A binder for this SANT domain-containing protein from Hexamita inflata had to cover a long, largely helical surface in which leucines, isoleucines and valines lie among polar and charged side chains. The chemical problem was to bury the hydrocarbon while giving the neighbouring polar groups either a partner or access to water.

Target sequence: MRTNSIKHQLIQNICMVQEIHCVIHQILDRELKEIDVSRKRWTQAEDQLLKLGMELYTDVNTLAKIVVSKTKAQIYFRVRYLRERQERLDERVTSIQAK

The starting design was a 68-residue minibinder with two helices: SKKTIRKFKKLKDLLEIIKQANKDLLDEVNAMGDDSDEAKEIKRMLNDNTRKAKILIGMLEVLIEILQ

Folding the sequences together gives this model.
């Protein structure tokens, strides 16, 4: 049945994406740990990277490895700010929908 | 740096290939006209894998930007 062939290719593609994901983390851990202490301000690129990471991870320690230019403390407070801001936006959308 | 950026660009290119491969598989499943639970699960898994690939591509693009 053709669905078995499709499933085989799908599983292979899932494994390949997972392997690439692991390699990204290996590069972050091994090649980027010497980056200079970052500034306090959040650039658009840093915010975008944090937001993308938050779609994959909830763990601040992992997010700190991905946003290579920020400290763990900076990331903790930024994650909290972004979550609270999203909650306020969601509440406003719900209010508009109830009208 | 330069080496790291080149590695991220290669990984991004591979993810783009996988993303296209997932699209081709989705088109094949849709063309079968199969509405079984197995076909629905395959479509869900394809869409999920494509979403993950898109997120990783976006992360790589921003990492490349930061490192340049």
């Amino acid at each position: 049945m053709r669905t078995n062939s499709i499933k085989h290719q799908l599983i292979q593609n899932i494994c390949m994406v997972q392997e690439i994901h692991c390699v990204i983390h290996q590069i972050l851990d091994r090649e980027l740990k010497e980056i200079d202490v970052s500034r306090k301000r959040w650039t658009q690129a840093e915010d975008q990277l944090l937001k993308l990471g938050m779609e994959l991870y909830t763990d601040v320690n992992t997010l700190a490895k991905i946003v290579v230019s920020k400290t763990k403390a900076q990331i903790y407070f930024r994650v909290r700010y972004l979550r609270e801001r999203q909650e306020r936006l969601d509440e406003r959308v719900t209010s508009i929908q109830a009208k | 740096s330069k080496k790291t950026i080149r590695k991220f660009k290669k990984l991004k290119d591979l993810l783009e290939i996988i993303k296209q491969a997932n699209k081709d598989l989705l088109d094949e499943v849709n063309a079968m006209g199969d509405d079984s639970d197995e076909a629905k699960e395959i479509k869900r898994m394809l869409n999920d894998n494509t979403r993950k690939a898109k997120i990783l591509i976006g992360m790589l693009e921003v990492l490349i930007e930061i490192l340049q």

All structures and outcomes described here were computed from models of the complex and its interface, not measured. Each candidate carried mutations in the binder and was compared with the parent, the best design up to that point.

## Candidate 1: A21S and V62A

With A21S and V62A, the modelled interaction became stronger. In the first helix, A21 had only grazed target N13, whereas the serine formed a hydrogen bond to it. In the second, V62 had rested against target A45, Q48 and L49; alanine kept only L49, but binder E65 now reached A45 and binder I66 reached L49. The smaller side chain may have let the helix end settle closer, although its contribution could not be separated from that of the hydrogen bond. This candidate became the parent.

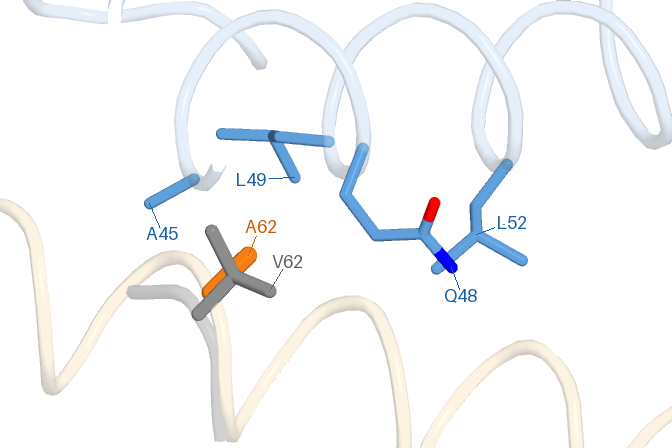
V62A near target A45, Q48, L49 and L52, with the old side chain in gray, the new one in orange and target residues in blue. The close-ups each come from a single predicted structure, whose polar contacts are dashed; the text follows the consensus of the predictions, so the two can differ.

## Candidate 2: K52S and G58M

The combination of K52S and G58M was disfavored by the calculation. Binder K52 had lain along target V17 and H21 while hydrogen bonding to Q18 and H21, and the much shorter serine only brushed V17. M58 gained contact with target L52, but binder I55 lost its contacts with that leucine and with E55. Both the missing hydrogen bonds and displacement by methionine were plausible costs, and the parent was retained.

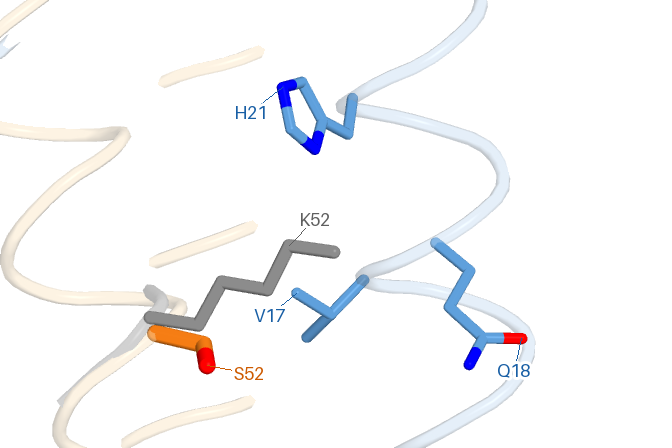
K52S beside target V17, Q18 and H21.

## Candidate 3: I55K and I66Q

Introducing I55K and I66Q left the predicted affinity about the same. Binder I55 had touched target L52, E55 and L56, and binder I66 had touched A45, E46 and L49. Neither polar replacement found a stable partner, and the salt bridge from binder R51 to target E55 also disappeared. The contacts did not explain why these losses cost so little. Neither mutation was kept.

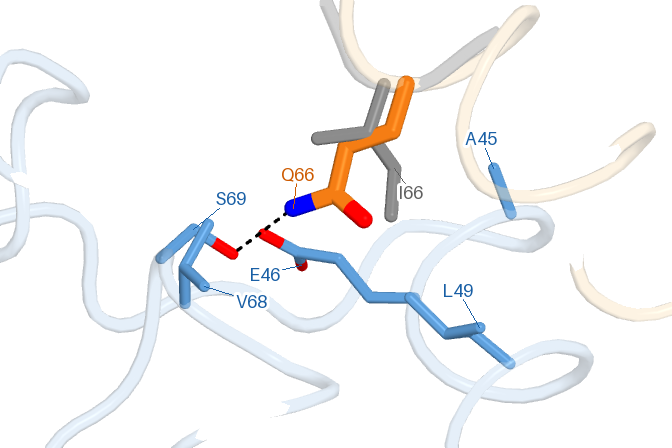
I66Q with target A45, E46, L49, V68 and S69.

## Candidate 4: K7R and I55R

K7R with I55R made no appreciable difference to the modelled interaction, so the parent stood. At binder position 7, arginine stayed against target I27 but gave up the lysine's salt bridge to E31 and approached the similarly charged R30. R55 traded the isoleucine's nonpolar contacts for a salt bridge to target E55, which binder R51 relinquished. That ion pair had therefore merely changed hands.

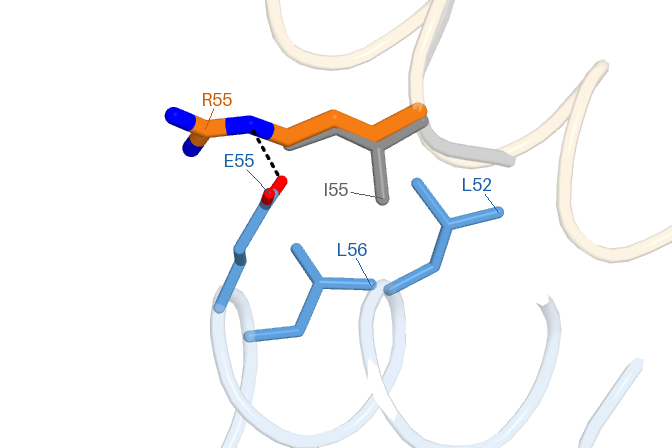
I55R beside target L52, E55 and L56.

## Candidate 5: L46I and G58M

Pairing L46I with G58M was expected to reduce affinity, and both were discarded. Isoleucine preserved the leucine's contact with target L10, while methionine again reached target L52, which glycine had scarcely approached. The contacts showed no obvious defect. Since both candidates containing G58M had fared worse, however, a long side chain at this position may have been difficult to accommodate.

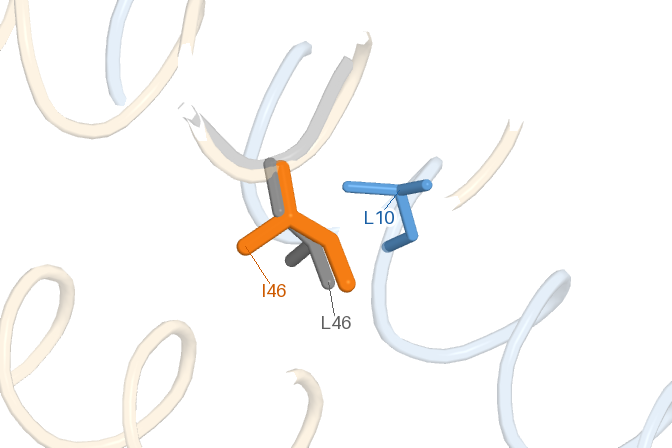
L46I next to target L10.

## Candidate 6: V29E and E38M

The calculation was essentially indifferent to V29E and E38M. Glutamate at binder position 29 largely withdrew from target I6, against which valine had sat, and methionine could not reproduce the salt bridge from E38 to target K7. Binder M32 gained a contact with target R2. This end of the interface appeared forgiving, perhaps because exposed salt bridges compete with water. The parent was unchanged.

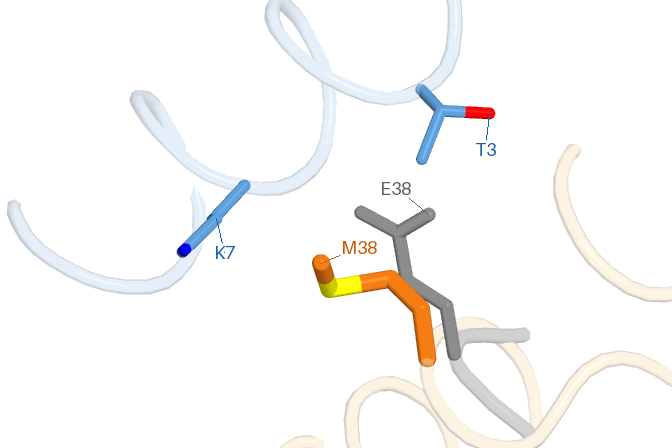
E38M near target T3 and K7.

## Candidate 7: M59W and L63V

After M59W and L63V, the modelled interaction was about as strong as before. Tryptophan kept the methionine's contacts with target L49 and I66, lost L52, and extended to H21, I24, H25 and L28. Valine at position 63 retained target L49 but no longer reached L28. The large ring may have compensated for its shortened neighbour, but its wider reach brought no net benefit, and the pair was not adopted.

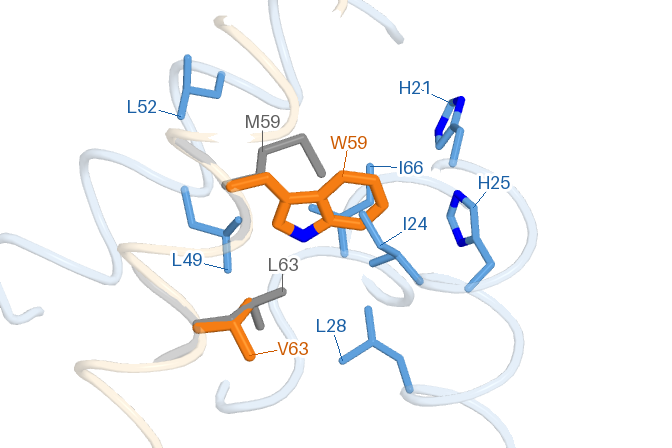
M59W and L63V among target H21, I24, H25, L28, L49, L52 and I66.

## Candidate 8: V29Y and I42A

V29Y together with I42A had little effect on predicted affinity. Tyrosine met target I6 as valine had. Alanine lost the isoleucine's contact with target K7 and lay just within reach of L10, while binder M45 picked up target I14. Side-chain size seemed to be loosely constrained here, and the parent remained in place.

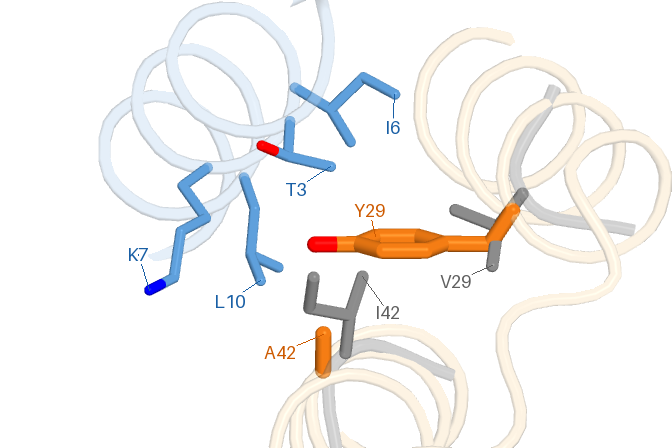
V29Y and I42A with target T3, I6, K7 and L10.

## Candidate 9: L25F and E28D

L25F and E28D were neither favored nor disfavored by the calculation. Phenylalanine kept the leucine's contact with target Q9 but lost I6. Aspartate formed a salt bridge with target R2, which the parent's E28 had only skirted. The electrostatic gain may have offset poorer packing, or both may have been minor; neither mutation was carried forward.

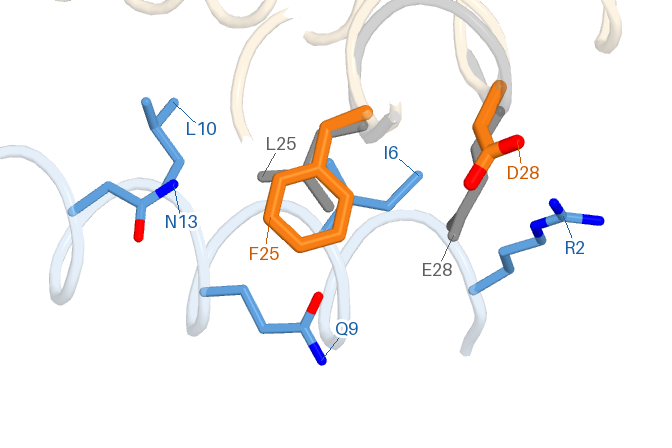
L25F and E28D near target R2, I6, Q9, L10 and N13.

## Candidate 10: N49S and A62V

The modelled interaction weakened with N49S and A62V. Binder N49 had hydrogen bonded to the backbone of target N13 and nestled against I14 and V17, all of which serine was too short to engage properly. Restoring V62 recovered its contacts with target A45 and Q48, but binder E65 lost A45 and binder I66 lost E46 and L49. This mirrored the first candidate and supported the idea that valine held the helix end away, although the lost hydrogen bond could also have been responsible. The parent was kept.

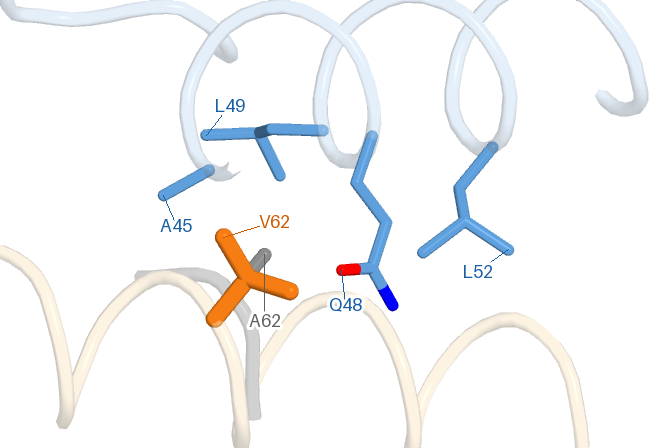
A62V facing target A45, Q48, L49 and L52.

## Candidate 11: L46I and K52H

Predicted affinity held roughly steady with L46I and K52H, and the parent was not replaced. I46 again maintained contact with target L10. Unlike serine, histidine at position 52 preserved the lysine's packing against target V17 and H21 and its hydrogen bond to H21, losing only the bond to Q18. The apparent tolerance of L46I also made G58M the likelier liability in candidate 5.

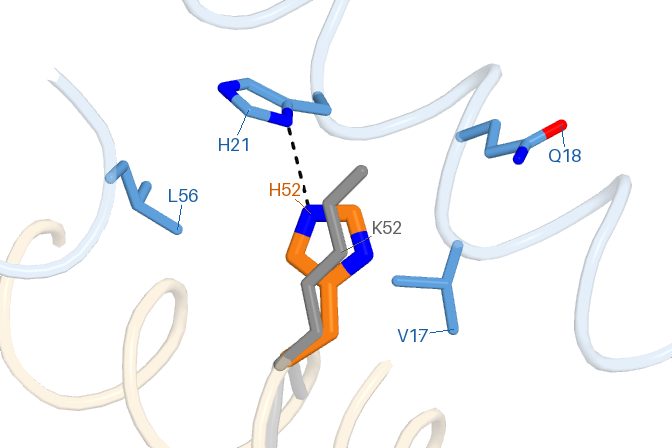
K52H with target V17, Q18, H21 and L56.

## Candidate 12: M45L and L63F

A design bearing M45L and L63F was disfavored by the calculation and set aside. L45 touched target L10 as methionine had. F63 kept the leucine's contacts with target L28 and L49 and added target I66, but the binder's own I66 lost L49. The rigid ring may have crowded this hydrophobic patch, although its effect was not isolated.

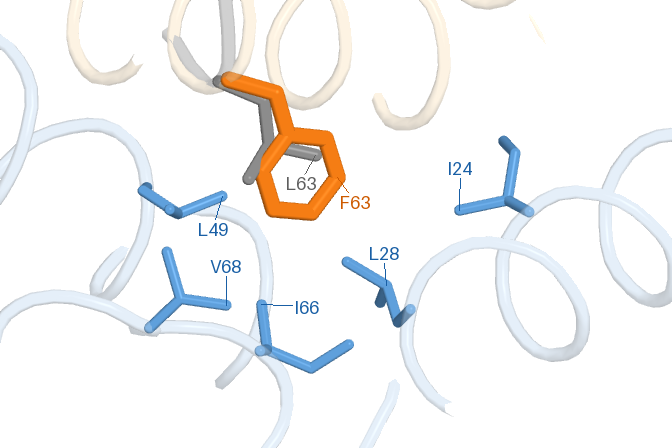
L63F among target I24, L28, L49, I66 and V68.

## Candidate 13: T4V and L11T

T4V and L11T were expected to enhance affinity. T4 had hydrogen bonded to target E31 and touched L32; valine, similar in shape but nonpolar, gave up that bond and fitted against I27, E31 and L32. At position 11, the smaller threonine contacted target I24 in place of I20 and V23. Binder F8 shifted from target L32 to L28, and binder L63 gained V68. The pair seemed to seat the binder better against these hydrophobic residues, and both were carried forward in the new parent.

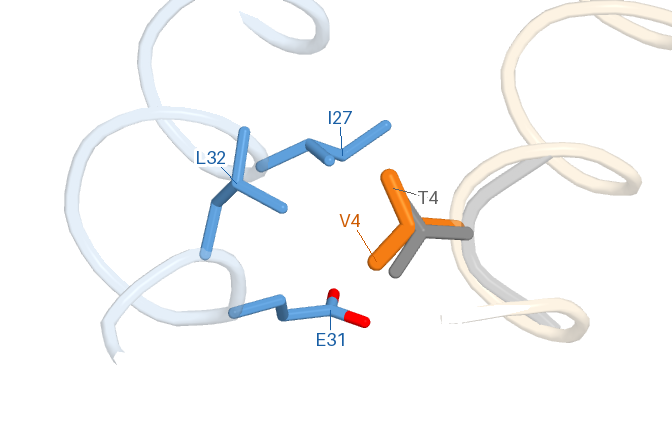
T4V beside target I27, E31 and L32.

## Candidate 14: L46I and L63K

With L46I and L63K, the modelled interaction became much weaker, and the parent was retained. I46 still touched target L10. K63 remained against target L28 and L49, lost V68, and formed a salt bridge to E31 and a hydrogen bond to the backbone of target I66. Binder K7 lost its own bridge to E31 and approached target R30, while binder V4 also lost E31. Because L46I had been tolerated in candidate 11, the lysine was the probable cause: its polar bonds may not have repaid the cost of placing a charge among hydrophobic residues.

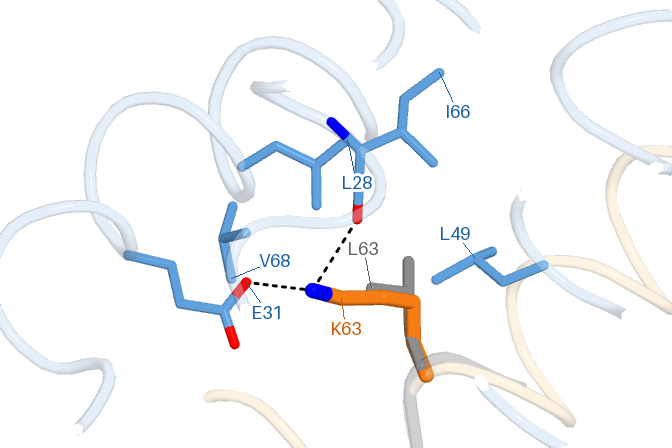
L63K with target L28, E31, L49, I66 and V68.

## Candidate 15: V29F and R51L

V29F with R51L was strongly disfavored by the calculation, which could not place the binder reliably on the target. In the parent, V29 had touched target I6 and R51 had paired with target E55. Leucine could not form that salt bridge, but R51 had lost it in candidates 3 and 4 with little consequence, and position 29 had accepted tyrosine. The cause therefore remained unresolved, and the mutations were dropped.

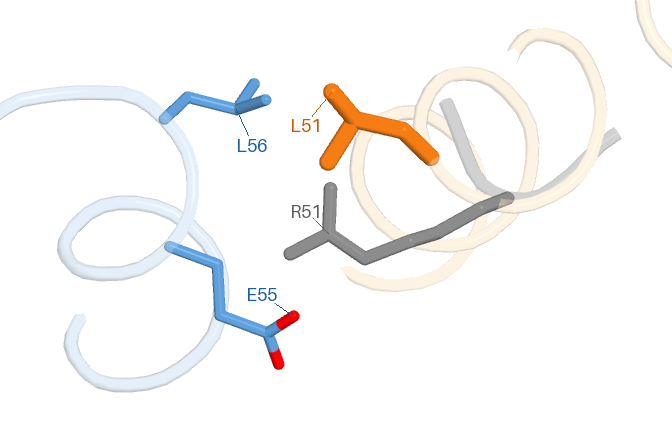
R51L near target E55 and L56, with the variant laid onto the parent's pose.

## Candidate 16: L25R and M45K

L25R and M45K left the modelled interaction much as it was. R25 retained the leucine's contacts with target I6 and Q9 but lost L10, while K45 lay against L10 as methionine had. Their hydrocarbon segments probably supplied the packing while their charged tips stayed in water. Neither was adopted.

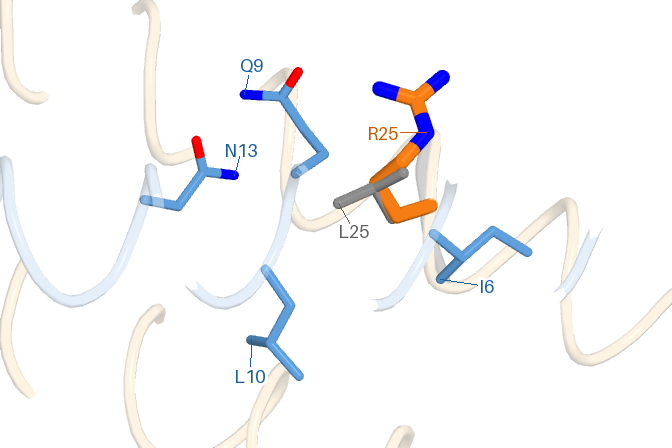
L25R beside target I6, Q9, L10 and N13.

## The resulting design

The best design was candidate 13, which combined T4V, L11T, A21S and V62A. Its interface was predicted with confidence, and the calculation favored it by a large margin over the starting design.

Final sequence: SKKVIRKFKKTKDLLEIIKQSNKDLLDEVNAMGDDSDEAKEIKRMLNDNTRKAKILIGMLEALIEILQ

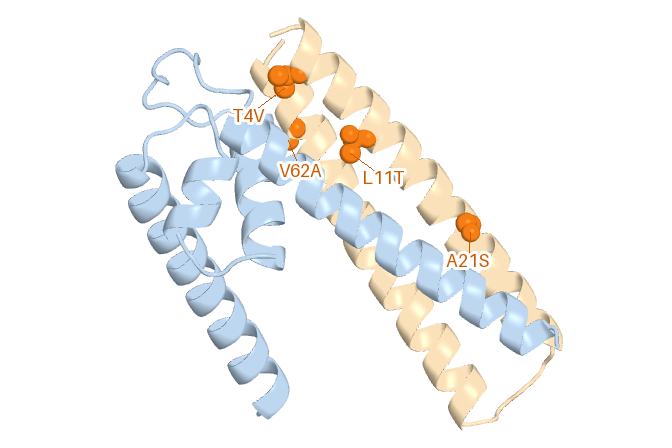
The whole final complex, with the target in pale blue, the binder in pale orange and side chains that differ from the start as orange spheres.

## What the target asks of a binder

The predictions favored close hydrophobic packing on the target surface formed by I24, I27, L28, L32 and L49. Binder V4, F8, M59, L60 and L63 covered it, with the modestly sized T11 and A62 alongside. Leucine suited position 63, and valine was tolerated there when accompanied by W59.

Along target N13 to H21, the predictions favored polar side chains able to reach their partners: S21 and N22 for N13, N49 for its backbone, and lysine or histidine at position 52 for H21. Binder positions 25, 28, 29, 38, 42, 45, 55 and 66 were more permissive, and rearranging salt bridges brought no net gain.

The calculations argued against a charge or an aromatic ring at position 63, methionine at 58, a return to valine at 62, serine at 49 or 52, and the combination of V29F with R51L. Because mutations were always made in pairs, these preferences remained inferences about individual positions.